Mutational analysis of a minibinder against an Alkalihalobacillus FMN reductase-like protein

The binder covers a largely helical surface of the NADPH-dependent FMN reductase-like domain-containing protein from Alkalihalobacillus, where nonpolar side chains lie among lysines and glutamates. All structures and effects reported here are predicted by a structural model, and none has been verified by experiment.

Target sequence: MSYQITIIEVPTKEPSLGCIHTALKSQLDKFGDIISSVSVKDFSNIRKETKALQAIDKANLVVLLFEAKERPYKEMKDFLNDLDKSIFKGKMILPAIIGGTRVHASVIEFSLKPVLISLATTELIPTIYVMDETKKSPYPCERKESEHEIKEYLFSILKKHIPITYYI

Starting binder, 63 residues: MSESTEEKIEELAELLEKINEKEVKVELKGDKYVFYIPSINTSTEIMKKEFDELLKIAEELAE

Backbone model:
Amino acid sequence: MSYQITIIEVPTKEPSLGCIHTALKSQLDKFGDIISSVSVKDFSNIRKETKALQAIDKANLVVLLFEAKERPYKEMKDFLNDLDKSIFKGKMILPAIIGGTRVHASVIEFSLKPVLISLATTELIPTIYVMDETKKSPYPCERKESEHEIKEYLFSILKKHIPITYYI
Amino acid sequence: MSESTEEKIEELAELLEKINEKEVKVELKGDKYVFYIPSINTSTEIMKKEFDELLKIAEELAE
Repeated sequence: MSYQITIIEVPTKEPSLGCIHTALKSQLDKFGDIISSVSVKDFSNIRKETKALQAIDKANLVVLLFEAKERPYKEMKDFLNDLDKSIFKGKMILPAIIGGTRVHASVIEFSLKPVLISLATTELIPTIYVMDETKKSPYPCERKESEHEIKEYLFSILKKHIPITYYI
Repeated sequence: MSESTEEKIEELAELLEKINEKEVKVELKGDKYVFYIPSINTSTEIMKKEFDELLKIAEELAE
């Protein structure tokens, strides 16, 4: 009886975003069990695709994680458009956009909405956006500070969508 | 009232239609731009003061 989470991501090589990735995954793991974290590119390999599809099938929540930039956005959009949309049936979908600006996140979310609505999902959760902390401060991203911000974000968004029995 | 503002709104709507591959309507209501996709009844708002950044991002995404 655990809340199960699969993460589908467009990986980033940006070092400044590594702390955000780690903090987000750490906080998600406190809400449920992360079954798998897969790349959109894994779906071009038959063996990796089979494992990824099994992870999605088992999940209650699918997190779509990508950077607020043209290429990661287009990779995620193309992935979603090419996929058998029935695989998300009965799943909660959480778009998680990292980096960029607030306007970036708004445009990207608006532009993905048509694709996300077509996924026949049970529920589309409001997008979580996590700003690149290096643009706010001259200091490197500190894991504890990022975790606190992400925890508050996740709690405020997910508490309305995850049954209380998974918290306890 | 500026004609260059209307031209920018038309350019933005064209870019958003290219990105979404659906009809997009853009209206200026007070200090906000409202973007609307009729076919899925979805809208969002962005502050008028953010327009230049918005247009730049839409150009990037449409490429």

The binder's strands and loops cover target Phe110 and Pro114, while its second helix runs past target Val103 and Val107 toward Glu70. Each mutant is made from, and compared with, the baseline, meaning the best design so far. Mutations always refer to the binder.

The first mutant carries E53Q and A62E. Binder Glu53 hydrogen-bonds to target Thr101 and rests against Val103, whereas Ala62, further along the second helix, has no lasting contact. The mutant is expected to be a much weaker binder, with no reliable binding mode. Extra negative charge near target Glu70 may contribute, but the two mutations are not separated.

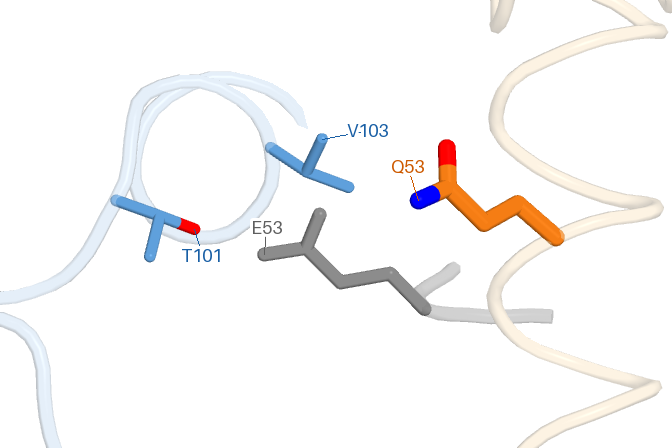
E53Q overlaid on the baseline pose near target Thr101 and Val103, with the old side chain gray, the new one orange and target residues blue. Only one of the repeated predictions is pictured each time, with dashes for its possible hydrogen bonds; only those that persist from model to model count as bonds in the text.

I37G, E53D and I57M alter Glu53 along with strand residue Ile37, which touches target Phe110 and Pro114, and helix residue Ile57, which touches target Val103, His104 and Val107. A much weaker binder is expected, and its placement is uncertain. Glycine probably both removes nonpolar contact and loosens the strand.

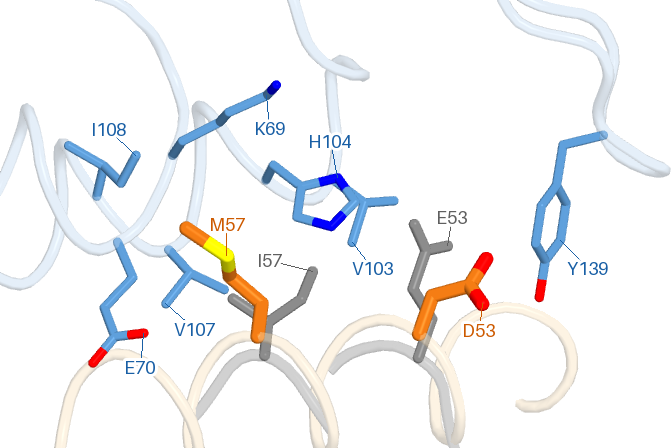
I57M and E53D with target Glu70, Val103, His104 and Val107.

E53Q returns with I57F and E63D. The binder's terminal Glu63 lies near the like-charged target Glu70 and makes a backbone hydrogen bond to target Lys74. This mutant is expected to bind about as well as the baseline and is not retained. Phe57 additionally reaches target Lys69, Glu70 and Ile108, while Gln53 lacks the Thr101 bond and binder Phe35 leaves target Phe110. Gains and losses may cancel, and E53Q appears tolerable in this setting.

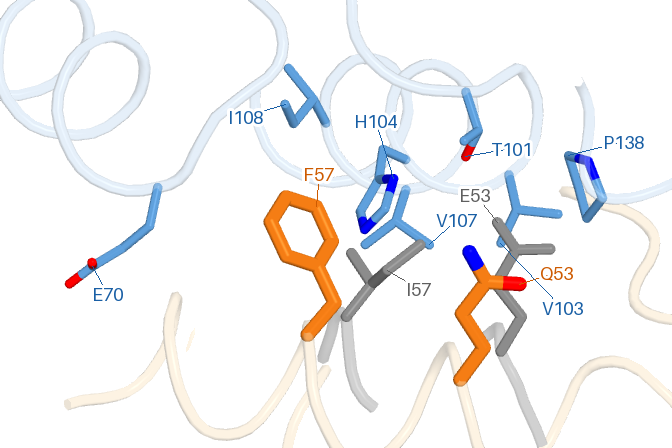
I57F and E53Q with target Glu70, Thr101, Val103, His104 and Ile108.

In the mutant with I19Q, F35W and T44F, the replaced Ile19 makes a backbone hydrogen bond from the first helix to target Lys77, and strand residues Phe35 and Thr44 both meet target Phe110. It is expected to be a far weaker binder and has no well-defined position. Two larger rings may overcrowd Phe110.

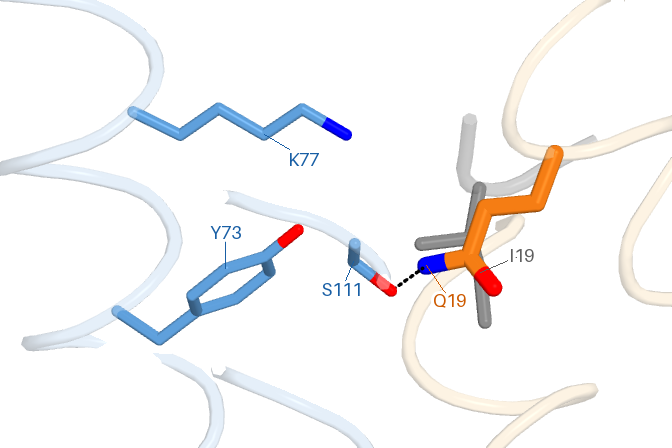
I19Q beside target Tyr73, Lys77 and Ser111.

N20D, I57K and L61T involve both helices. Asn20 only grazes the target around Ser111 and Pro114, while Leu61 continues the contact of Ile57 across target Val107, Tyr73 and Glu70. The expected result is a weaker binder, which cannot be placed reliably. Polar side chains at 57 and 61 probably cover this partly nonpolar patch poorly.

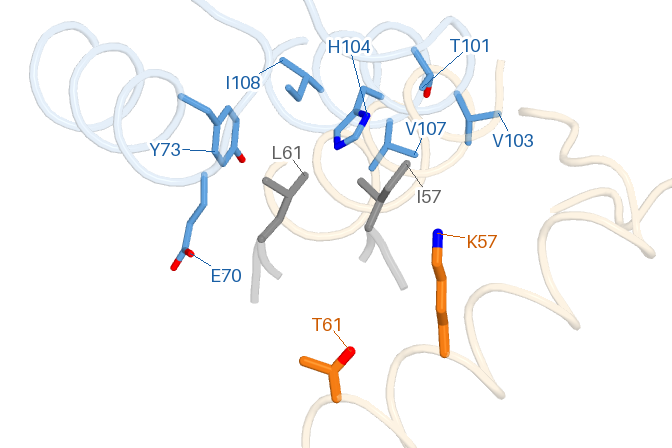
L61T and I57K overlaid on the baseline pose, with target Glu70, Tyr73, Val103 and Val107.

N20H, Y36D and I57A revisit Asn20 and Ile57 and add Tyr36, a strand residue in marginal contact with target Phe110. This combination is expected to be a much weaker binder. No clear complex emerges, plausibly because alanine leaves target Val103 and Val107 uncovered and aspartate is poorly suited to a strand.

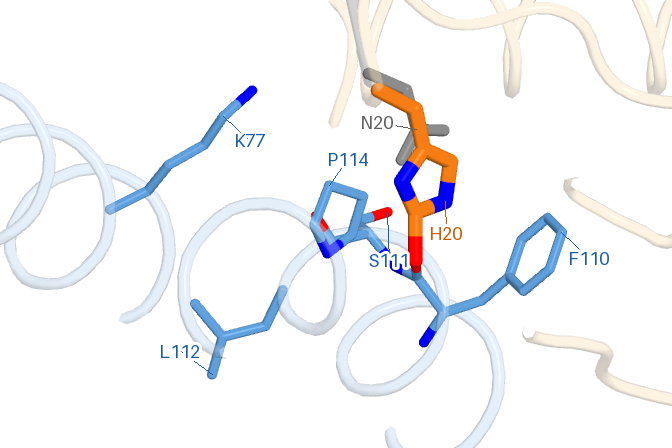
N20H among target Lys77, Phe110, Ser111 and Pro114.

I19N and I40K replace the isoleucine beside target Lys77 and a loop isoleucine lying on target Pro114 and Ile117. The prediction is a much weaker binder with no settled orientation. Lysine would bring a charge against nonpolar side chains, and asparagine may destabilize the first helix.

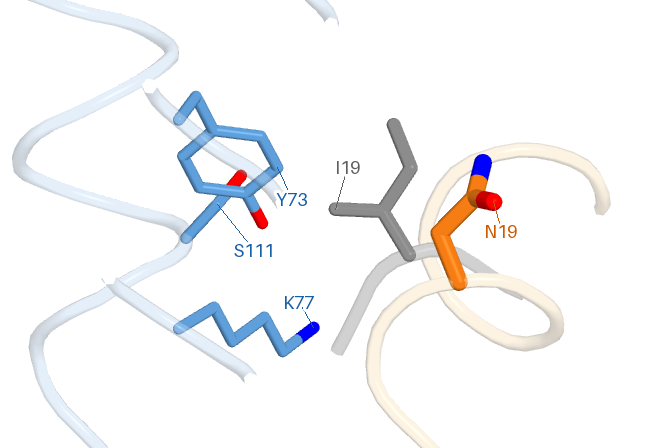
I19N overlaid on the baseline pose, with target Tyr73, Lys77 and Ser111.

F35L, I46P and E60I change Phe35 at target Phe110, Ile46 at target Ser106, and Glu60, which skims target Glu70, Lys74 and His104. The mutant is expected to be a far weaker binder, and its interface is unresolved. Proline is a plausible cause, since it lacks the backbone hydrogen used in strand pairing.

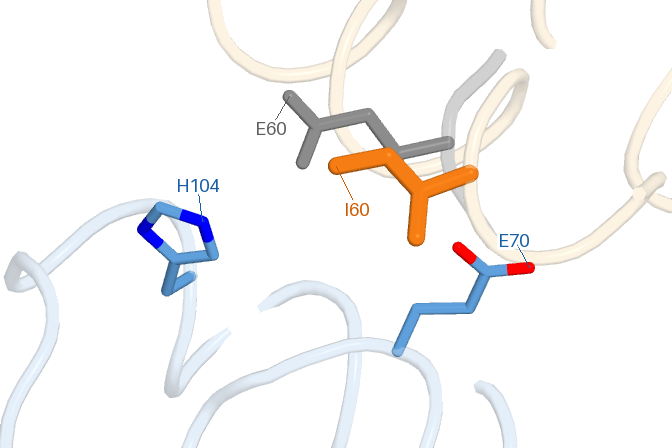
E60I overlaid on the baseline pose, with target Glu70 and His104.

N20F, F35R and I46L act on the lightly engaged Asn20 and the same strand contacts with target Phe110 and Ser106. Together they are expected to give a much weaker binder, without a dependable pose. Burying arginine beside Phe110 is probably costly, although the other mutations may contribute.

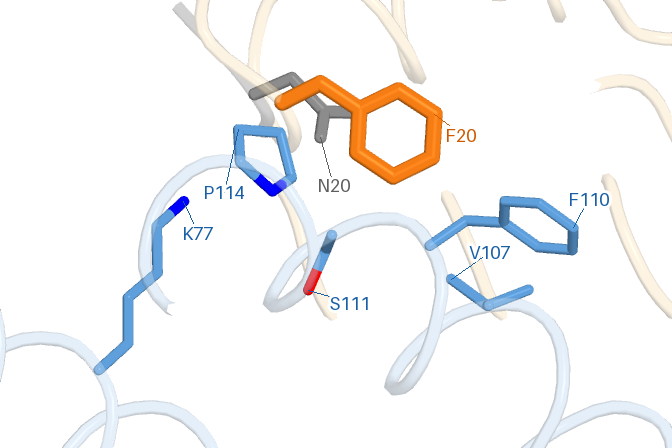
N20F with target Lys77, Val107, Phe110, Ser111 and Pro114.

E50D and E60D shorten two glutamates, one in a loop against target Val103 and the other near target Glu70. This mutant is expected to be a stronger binder and becomes the baseline. Asp50 keeps the Val103 contact, and binder Leu61 gains a backbone hydrogen bond to target Lys74. Asp60, however, sits close to the like charge of Glu70, so the contacts explain the gain only partly.

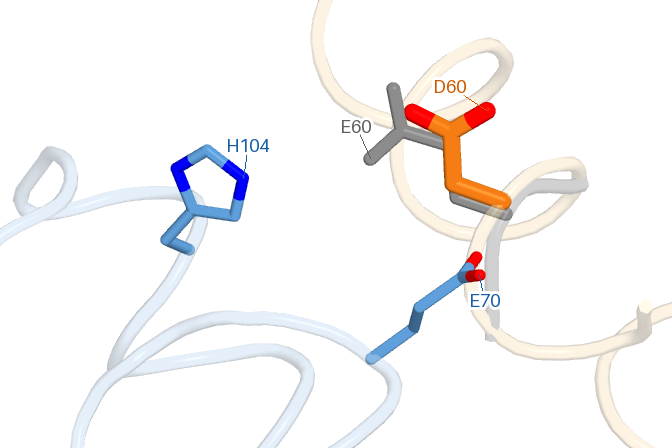
E60D near target Glu70 and His104.

V24F, I40V and D50W modify loop residues: Val24 on target Phe110, Ile40 on Pro114 and Ile117, and Asp50 on Val103. A far weaker binder is expected, with no trustworthy placement. The aromatic rings may be too large for these sites, and valine may fall short of the surface that Ile40 covers.

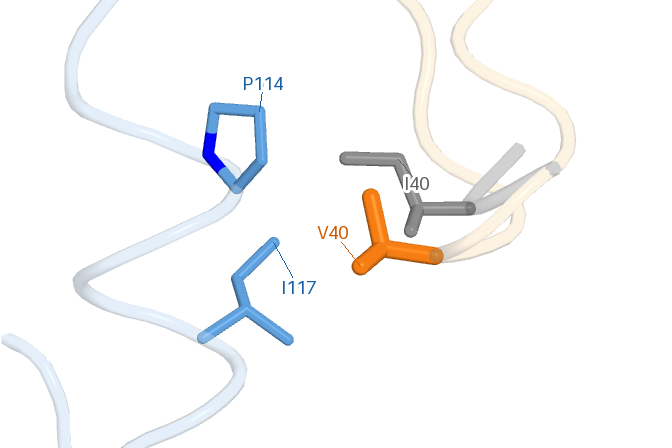
I40V beside target Pro114 and Ile117.

T44N, E53M and L54A replace Thr44 at target Phe110, Glu53 at Thr101 and Val103, and Leu54, which now only brushes target Val103 and Val107. The mutant is expected to be a much stronger binder, and all three mutations carry forward. Asn44 hydrogen-bonds to target Glu109 and the backbone of Ser106 while lying against Ser106 and Phe110. Met53 retains Val103, and binder Leu16 and Ile19 gain contact with target Phe110 and Ser111, respectively. These additions likely outweigh the lost bonds from position 53 to Thr101 and from Leu61 to Lys74, though no single mutation can be credited.

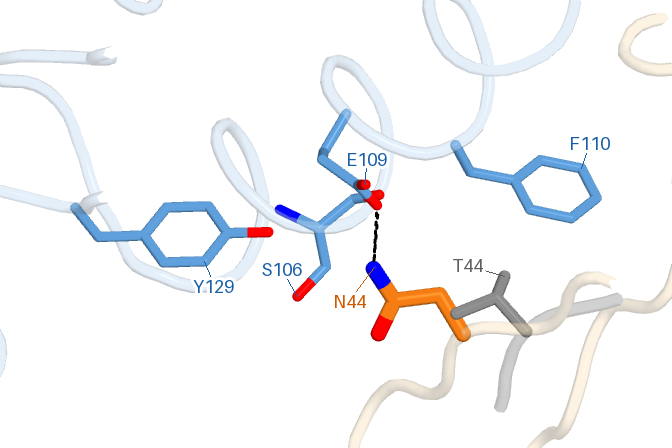
T44N with target Ser106, Glu109, Phe110 and Tyr129.

K22I, F35Q and I46V affect loop residue Lys22 on target Pro114, Phe35 on target Val107 and Phe110, and Ile46, now only loosely engaged. This is expected to be a much weaker binder. Its pose is uncertain, probably because glutamine cannot replace an aromatic ring in the nonpolar center of the interface.

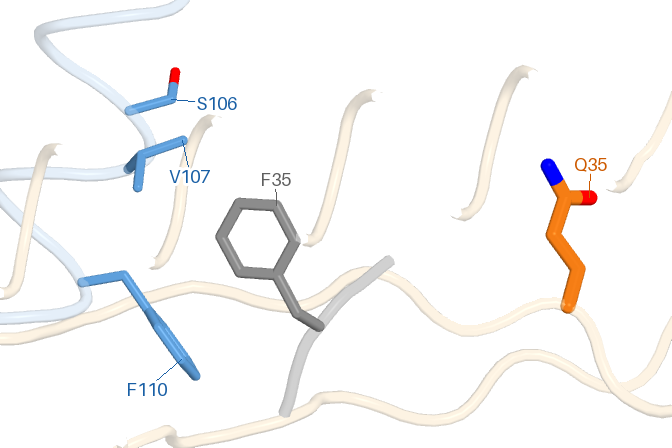
F35Q overlaid on the baseline pose, with target Ser106, Val107 and Phe110.

N20L and I40Y change two residues that now both touch target Pro114, and A54L restores the original leucine near target Val103 and Val107. The expectation is a far weaker binder with no defined binding mode. Larger side chains may crowd Pro114, but the effect of the reversion cannot be separated.

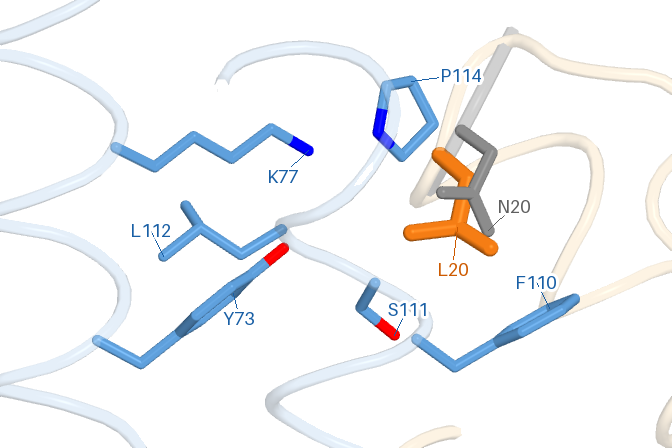
N20L overlaid on the baseline pose, with target Lys77, Phe110, Ser111 and Pro114.

T42S, I46V and D60K replace strand residue Thr42 on target Lys113, Ile46 near Val103 and Ser106, and Asp60 next to Glu70. Expected to be a stronger binder, this mutant becomes the baseline. Lys60 lies against target Glu70, which plausibly turns repulsion into attraction. Ser42 and Val46 make little contact, but binder Phe35 now reaches target Ser106 and binder Glu45 forms a backbone hydrogen bond to it, so the smaller side chains may also let the sheet sit closer.

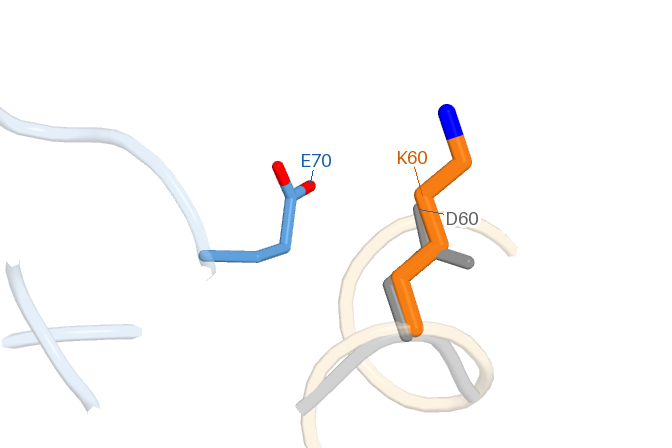
D60K beside target Glu70.

I19L and A54R change Ile19, which contacts target Lys77 and Ser111, and Ala54, which scarcely reaches target Val103 and Val107. The mutant is expected to be a much weaker binder, despite several new contacts. Leu19 keeps the same partners, and Arg54 touches both valines and hydrogen-bonds to target Ser106. However, binder Val24 loses target Phe110, and Phe35 loses Ser106 and Val107. Arginine may intrude where nonpolar contacts serve better.

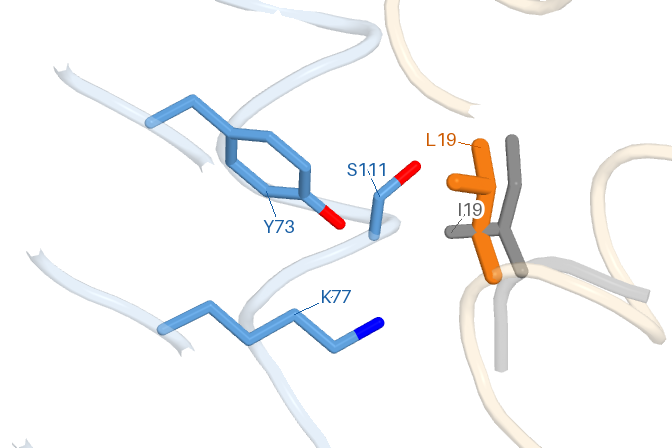
I19L with target Tyr73, Lys77 and Ser111.

The best design overall carries T42S, T44N, I46V, E50D, E53M, L54A and E60K, the last by way of aspartate. It is expected to be a much stronger binder than the starting design, and its interface is predicted with confidence.

Final sequence: MSESTEEKIEELAELLEKINEKEVKVELKGDKYVFYIPSINSSNEVMKKDFDMALKIAEKLAE

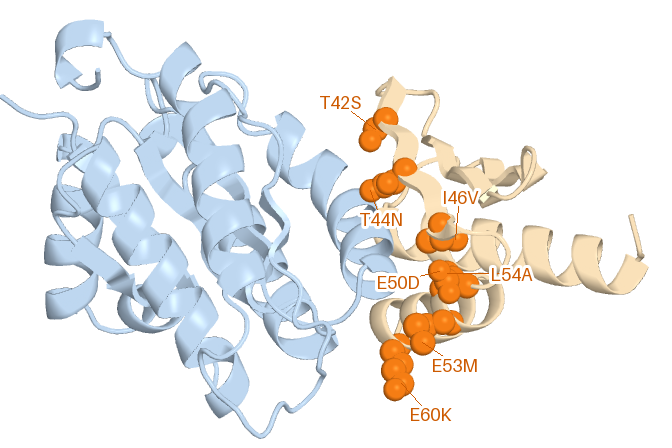
The final complex, with the target pale blue, the binder pale orange and side chains that differ from the start as orange spheres.

The predictions favor a binder that surrounds target Phe110, Pro114 and Ile117 with nonpolar side chains, here Leu16, Val24, Phe35, Ile37 and Ile40. A second nonpolar group, binder Met53, Ile57 and Leu61, covers target Val103, Val107, Ile108 and Tyr73, and the hydrogen bond to target Thr101 appears dispensable. Among polar residues, the favored combinations include asparagine at binder position 44, bonding to target Ser106 and Glu109, and lysine at 60, facing target Glu70. They also have small side chains at 42, 46 and 54. Backbone hydrogen bonds link binder Ile19, Glu45 and Glu63 to target Lys77, Ser106 and Lys74, respectively.

The predictions disfavor combinations that replace binder Ile19, Asn20, Phe35 or Ile40, put glycine or proline in the contacting strands, or bring a positive charge to 54 or 57 against the target's valines. Because every mutant contains several mutations, these preferences for individual positions remain inferences.